The target was an HK97 gp10 family phage protein.

Target sequence: MAKMKFNAGDEYARKLDKFGKDAPEIAKKVVRAGANPVADEIRKNLVANLNDPAYAGKGDGGLFGGKRNRPTGELLDSFGVTRPMVDKNGNTNVKIGFGGYDSKGVPQALKARAMESGTSTLKKRPFVRPAVKKTKGIAVDAMGKELDEQLKIYSL

Starting binder sequence: MKILRKILYKDADISIEIYETSDGKSFVEIVLINFFYKKLIEKLKKALGISDEEAKKIIEELKK

Modelled complex:
Amino acid sequence: MAKMKFNAGDEYARKLDKFGKDAPEIAKKVVRAGANPVADEIRKNLVANLNDPAYAGKGDGGLFGGKRNRPTGELLDSFGVTRPMVDKNGNTNVKIGFGGYDSKGVPQALKARAMESGTSTLKKRPFVRPAVKKTKGIAVDAMGKELDEQLKIYSL
Amino acid sequence: MKILRKILYKDADISIEIYETSDGKSFVEIVLINFFYKKLIEKLKKALGISDEEAKKIIEELKK
């Protein structure tokens, strides 16, 4: 049997075999690396909206109370990135979003949607769509770089 | 039971979607559509000086 018996070929094949056994976990690291710049930009835009006196500080009431609308930690603290998962098509994915409820029982994701899309009484302040548009190229680049680093770790 | 509201960015390698569920959750989802193995094929071609088809065969063996 001559295949993979050359000194250089056997060593490279061994490295490839090790990499392949780890490939599902490597793919998860790769997609997470792409999620990071997207999540960072969403968080940055959210903080900016929450601190904007024209949006948050009018004190006119609503879901955020009868006091002046100030940034609360509740919405920002609910923001997160999930563990990567494999979907029904075999593609590795990660979700970025909002979970849980605020202290008044309002779903945090509903508050995020209201900010993004507006309501009949609240002017929209998009923060997710602009972040995705701004960072999509950065996300693809970050995933490519992470894969390059993983290949280096395996001496490929 | 599900309300889906999508803001789609998609190319051959990656999908980024925004959607909402009926229970009040909102997501951005990043999916690696062939991105991982496409990049791996490119690296193998360079490292070994082989064709696309040869690199694909190696990757199929790795998946076994």

All structures and effects on binding described here came from a prediction model, not from experiments.

## Trial 1: L62->V

Binder L62, in helix 2, lay against target L16 and G20. Replacing it with valine made no real difference in the prediction, and the starting design remained the baseline. Valine reached the same residues, so a shorter hydrophobic side chain seemed sufficient.

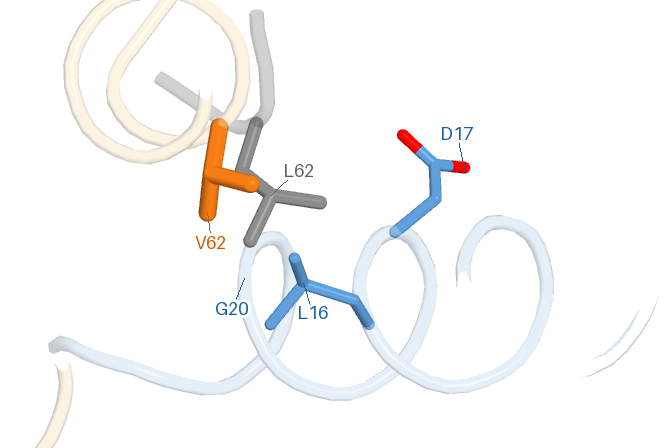
L62->V beside target L16, D17 and G20, with the old side chain gray, the new one orange and target residues blue. These views use one predicted model apiece and draw its polar contacts as dashes; the text goes by what most predictions agree on, which may be fewer bonds.

## Trial 2: I33->L and F36->I

Binder loop residue I33 grazed target N91, while F36 in helix 1 touched target F19, A23, I26, A27 and L147. The pair came out ahead in the prediction and became the baseline. L33 remained peripheral, I36 kept target F19, A27 and L147, and binder K39 gained a salt bridge to target D148. The smaller side chain at 36 may have let the helix settle better, though neither replacement was tested alone.

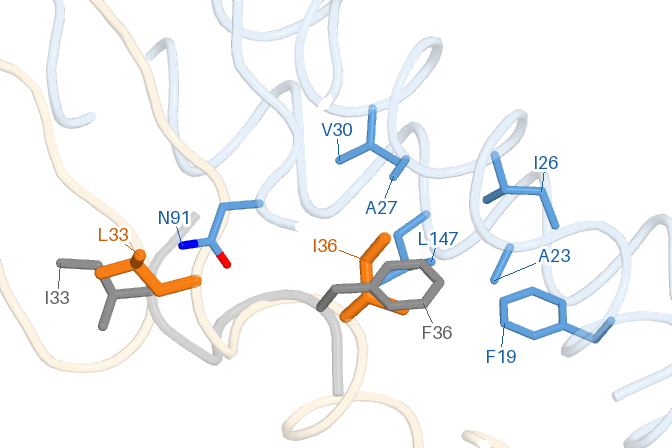
F36->I and I33->L with target F19, A27, N91 and L147.

## Trial 3: V31->N and L62->Y

Binder V31, in strand 3, rested on target N91 and N93, and L62 on target L16 and G20. This variant finished about level with the baseline and was set aside. Asparagine kept only target N93, while tyrosine covered target A13, L16 and D17, suggesting room for a ring there.

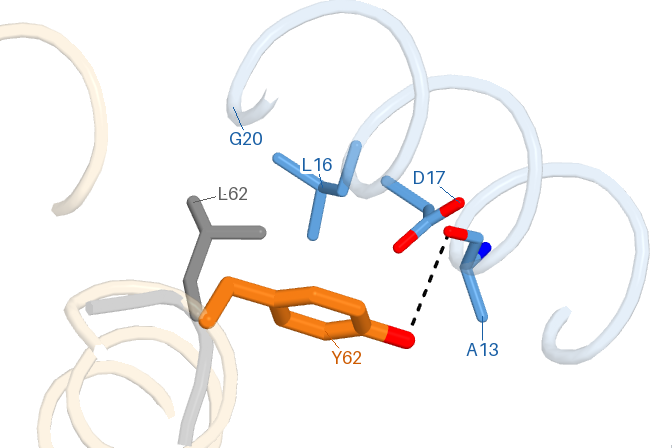
L62->Y near target A13, L16, D17 and G20.

## Trial 4: V31->T

Binder V31, against target N91 and N93, was next replaced alone. Threonine came out ahead in the prediction and was carried forward. It kept both neighbors, and its valine-like shape with an added hydroxyl probably suited these polar residues, although no new hydrogen bond appeared.

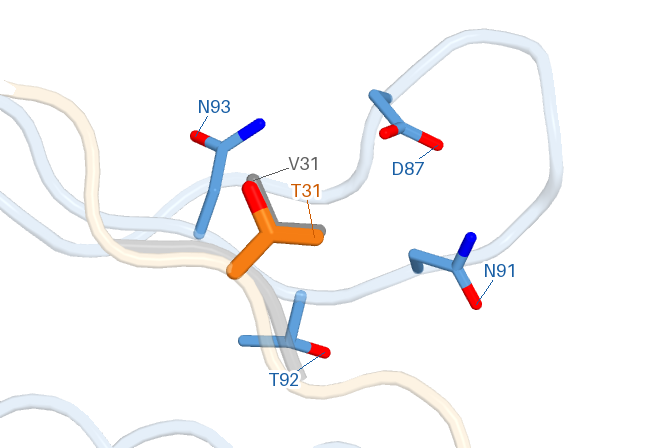
V31->T alongside target D87, N91, T92 and N93.

## Trial 5: I14->V and G24->W

Binder I14 in strand 2 touched target M143, and loop residue G24 skimmed target A109, L110 and R113. The prediction put the pair behind the baseline. Valine hardly reached target M143, while tryptophan lay on target L110 and R113. Looser packing at 14 or the loss of a flexible glycine could have been responsible.

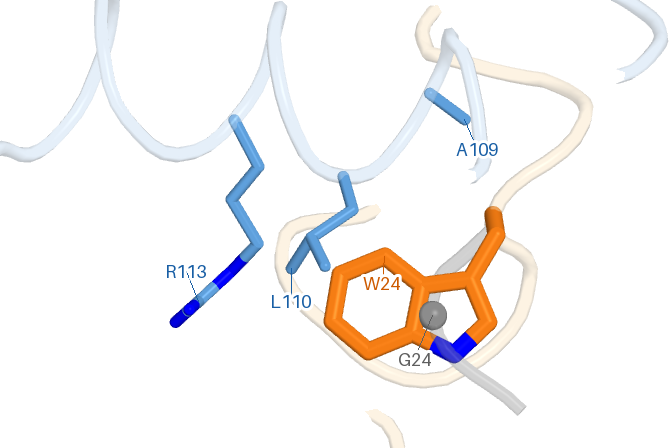
G24->W beside target A109, L110 and R113.

## Trial 6: L8->H, G24->Y, L33->F and L40->I

Binder L8 in strand 1 contacted target V132, and L40 in helix 1 contacted target L16 and F19. In the loops, G24 brushed target A109, L110 and R113, and L33 brushed target N91. The combination came out far behind. Both aromatic rings made fuller contact and I40 kept its partners, but H8 had no stable hold on the target. Losing that hydrophobic contact was one plausible cause among several.

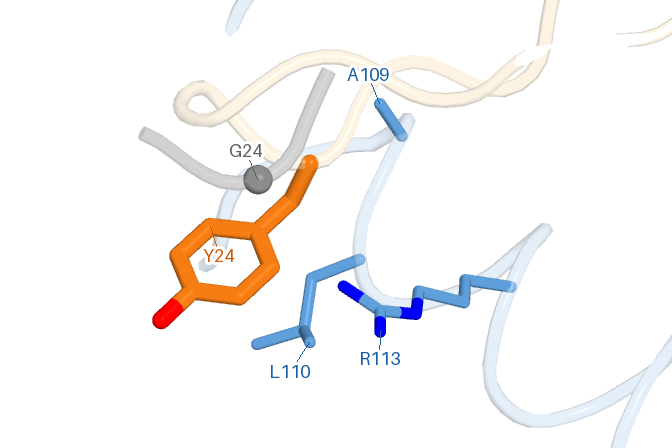
G24->Y with target A109, L110 and R113.

## Trial 7: Y9->E and L62->S

Binder Y9 in strand 1 lay along target K136, while L62 met target L16 and G20. In the prediction, this pair fell behind the baseline. Glutamate scarcely reached the lysine and formed no salt bridge, and serine kept only target L16. Both replacements removed nonpolar surface, which likely mattered.

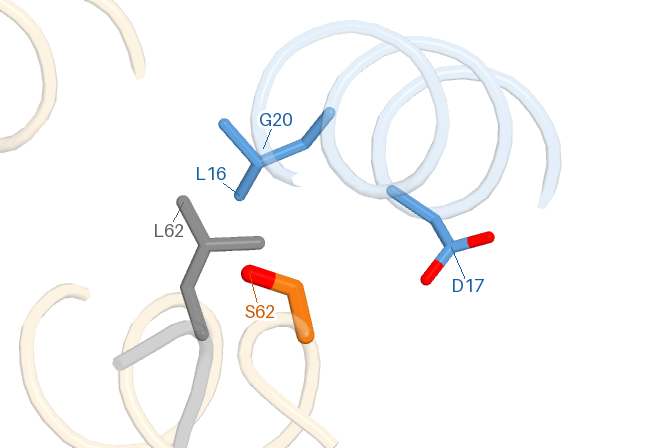
L62->S near target L16, D17 and G20.

## Trial 8: T31->Y and L62->K

Binder T31 sat against target N91 and N93, and L62 against target L16 and G20. The variant ended far behind in the prediction. Tyrosine lost target N91, while lysine touched target L16 and hydrogen-bonded to the backbone of target A13. A bulky ring at 31 or a charge at 62 may have fitted poorly, but the contacts did not explain so large a drop.

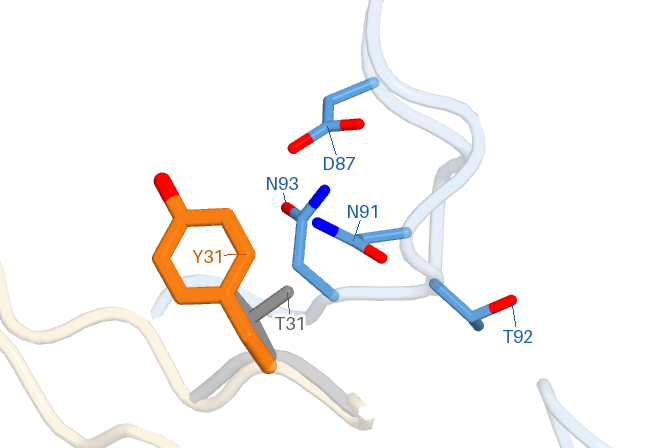
T31->Y beside target D87, N91, T92 and N93.

## Trial 9: K25->R and L48->F

Binder loop residue K25 just reached target A109, and L48 in helix 1 touched target Y12. The pair came out neither ahead nor behind, so the baseline stood. Arginine settled onto target A109 and phenylalanine added target F6, contacts that apparently offered little.

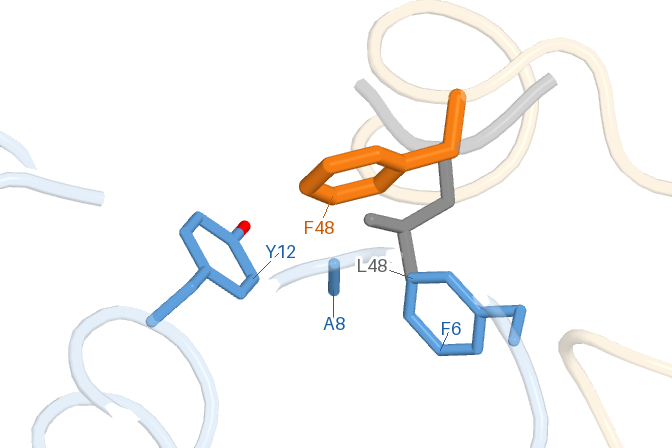
L48->F with target F6, A8 and Y12.

## Trial 10: E29->D and L44->I

Binder E29 in strand 3 touched target N93 and formed a salt bridge with target K95, while L44 in helix 1 met target Y12 and L16. The prediction was essentially unchanged, and the variant was not kept. Aspartate preserved the bridge and isoleucine retained target L16, consistent with two conservative replacements.

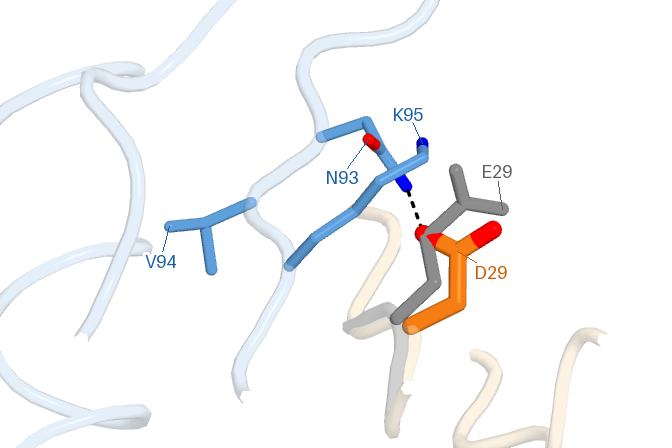
E29->D alongside target N93, V94 and K95.

## Trial 11: S26->F and I30->R

Binder loop residue S26 touched target R113. Binder I30, in strand 3, nestled among target V31, A35 and V38 and paired its backbone with target V94. This variant came out far behind, and the model could not place it reliably. Forcing a long, charged arginine into a hydrophobic pocket was the likeliest problem, though F26 may have contributed.

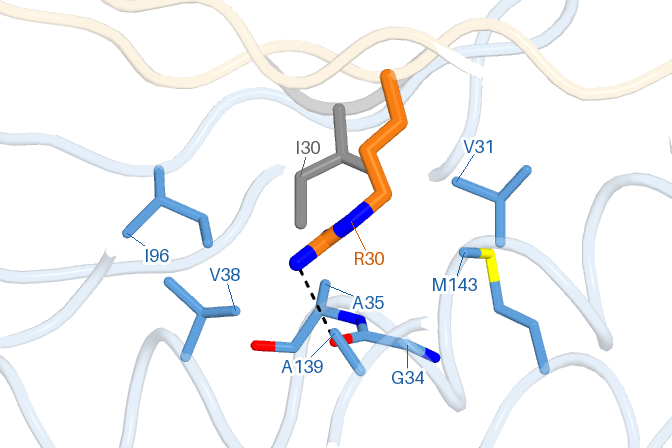
I30->R with target V31, A35, V38, I96 and M143.

## Trial 12: E29->Q and L32->V

Binder E29 paired with the charge of target K95. Further along strand 3, L32 contacted target A27, V30, V31 and M143 and made a backbone hydrogen bond to target T92. The replacements came out behind in the prediction. Glutamine lost the salt bridge, and valine kept the backbone bond but lost target A27 and M143, possibly leaving that hydrophobic site underfilled.

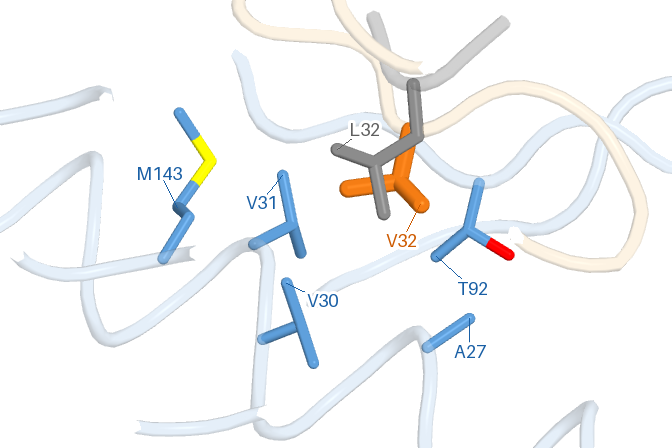
L32->V among target A27, V30, V31, T92 and M143.

## Trial 13: I14->M, S26->D, E29->K and L44->I

Binder I14 touched target M143, S26 touched target R113, E29 met target N93 and K95, and L44 met target Y12 and L16. Together the four came out ahead in the prediction and formed the new baseline. M14 and I44 kept the same partners, while K29 retained only target N93. Target R113 gained a salt bridge from binder D26 and a hydrogen bond with the backbone of binder T21, which may have driven the gain. The bridge to target K95 appeared dispensable, pointing toward L32->V as the liability in trial 12.

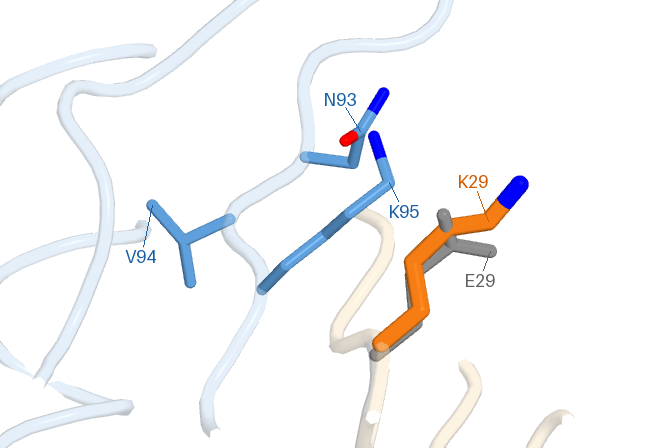
E29->K beside target N93, V94 and K95.

## Trial 14: T21->G, D26->P, L40->F and K43->A

Binder T21 in strand 2 and D26 in the loop both held target R113. In binder helix 1, L40 touched target F19 and K43 touched target L151. The prediction left this variant far behind, with no dependable binding arrangement. Proline removed the arginine's charge partner and, together with glycine, may have disturbed the turn, but the helix replacements could also have hurt.

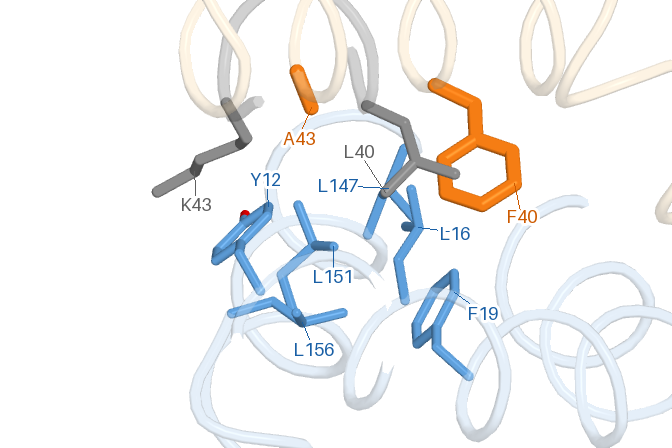
L40->F and K43->A with target L16, F19, L147 and L151.

## Trial 15: Y9->W and I30->N

Binder Y9 rested on target K136, and I30 filled the pocket of target V31, A35 and V38. The pair came out far behind the baseline. Tryptophan kept the lysine contact. Asparagine preserved the strand pairing and hydrogen-bonded to the backbone of target V31, but gave up the hydrophobic packing. As in trial 11, the pocket seemed to need a nonpolar occupant.

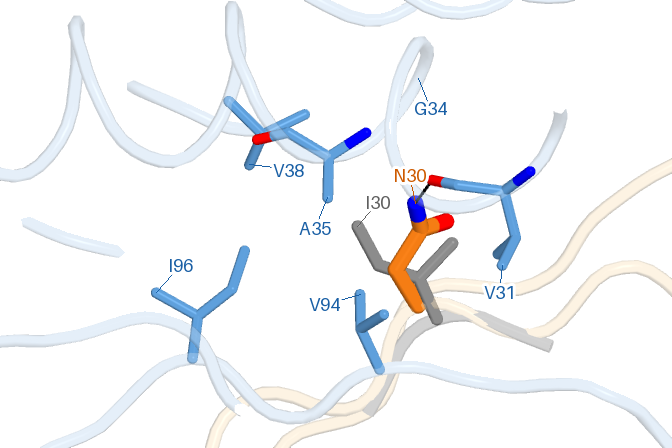
I30->N among target V31, A35, V38 and V94.

## Trial 16: V28->A, K29->T, I36->R and L40->Q

In binder strand 3, V28 paired its backbone with target I96 and K29 touched target N93. Binder I36 and L40 shared target F19, with I36 also reaching target A27 and L147. This set landed far behind in the prediction, and its position on the target was uncertain. Charged and polar groups on the helix's hydrophobic face were a likely cause, although the strand replacements could not be excluded.

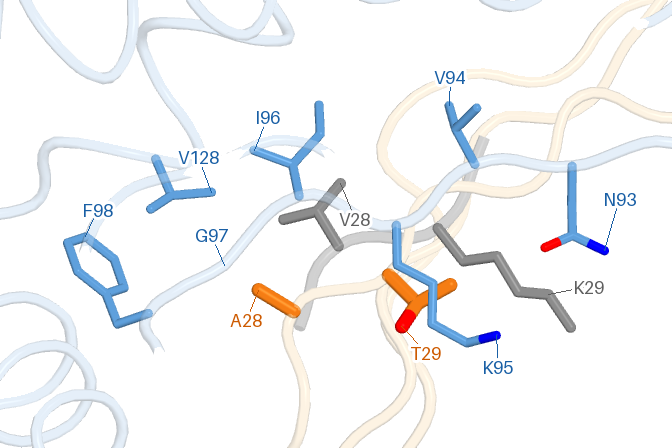
V28->A and K29->T laid onto the baseline's pose, near target N93, K95, I96 and V128.

## Trial 17: V28->R and F35->D

Binder V28 was backbone-bonded to target I96, and F35 in helix 1 lay across target V30, M143, G144 and L147. The variant came out far behind, without a trustworthy modelled complex. Both replacements brought charge into largely nonpolar surroundings, and either might have disrupted the interface.

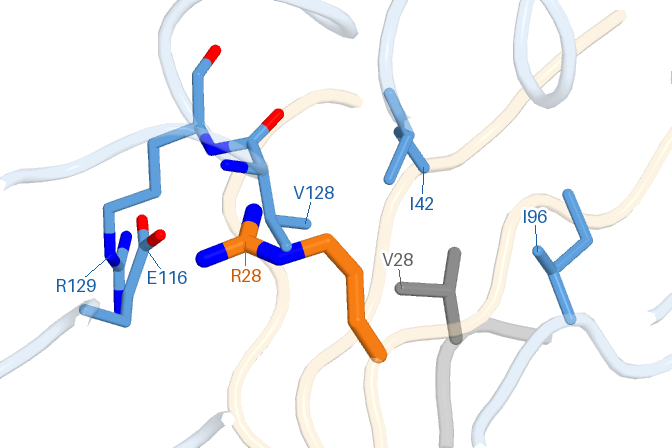
V28->R laid onto the baseline's pose, near target I42, I96, E116, V128 and R129.

## Trial 18: F27->Q

Binder F27 in strand 3 leaned on target K95. Glutamine came out behind in the prediction and was not adopted. It still touched the lysine, but binder G24 lost a backbone hydrogen bond to target L110, and binder I30 lost target V38. The ring probably offered a better surface for the lysine's aliphatic stem.

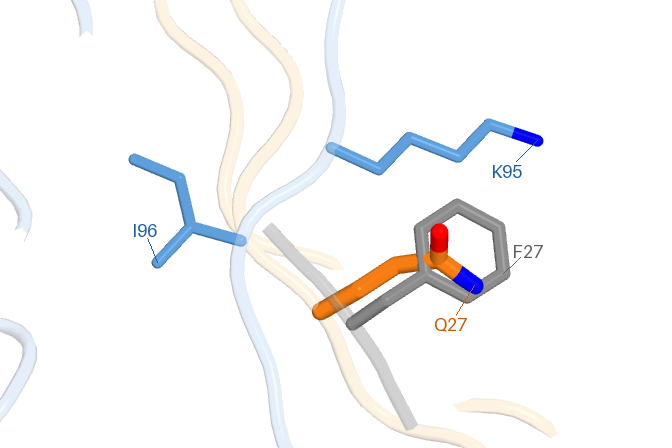
F27->Q beside target K95 and I96.

## The resulting design

The best design was that of trial 13, which came out far ahead of the start with a confidently predicted interface. It carried I14->M, S26->D, E29->K, V31->T, I33->L, F36->I and L44->I.

Final binder sequence: MKILRKILYKDADMSIEIYETSDGKDFVKITLLNFIYKKLIEKIKKALGISDEEAKKIIEELKK

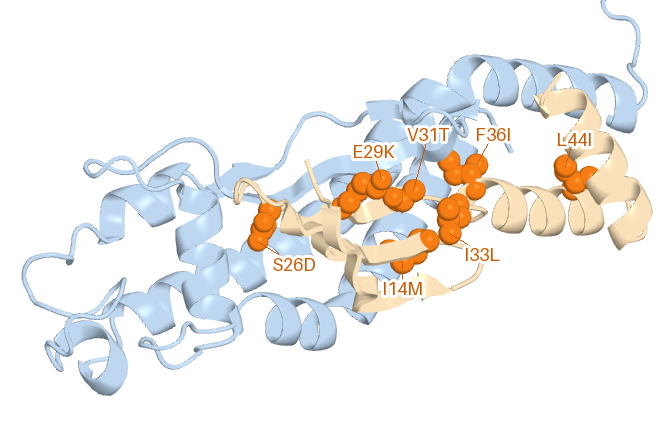
The final complex, with the target pale blue, the binder pale orange and side chains that differ from the start as orange spheres.

The predictions favored a binder whose strand 3 paired with the target's strand, with binder V28, I30 and L32 backbone-bonded to target I96, V94 and T92. Along that binder strand they favored an aromatic ring at 27, substantial aliphatic side chains at 30 and 32, and a small polar threonine at 31. Only the preferences at 27 and 31 rested on single replacements.

The favored helix 1 presented a hydrophobic face, with binder F35, I36, L40, I44 and L48 covering target Y12, L16, F19, M143 and L147. An aspartate at binder position 26 appeared to suit target R113. Position 29 tolerated either charge, and position 62 accepted leucine, valine or tyrosine.

Designs fell behind in the prediction when they put charged or polar side chains at binder positions 28, 30, 35, 36 or 40, shortened 14 or 32, or placed large rings at 24 or 31. Each of these came with other replacements, so they were likely liabilities rather than isolated causes.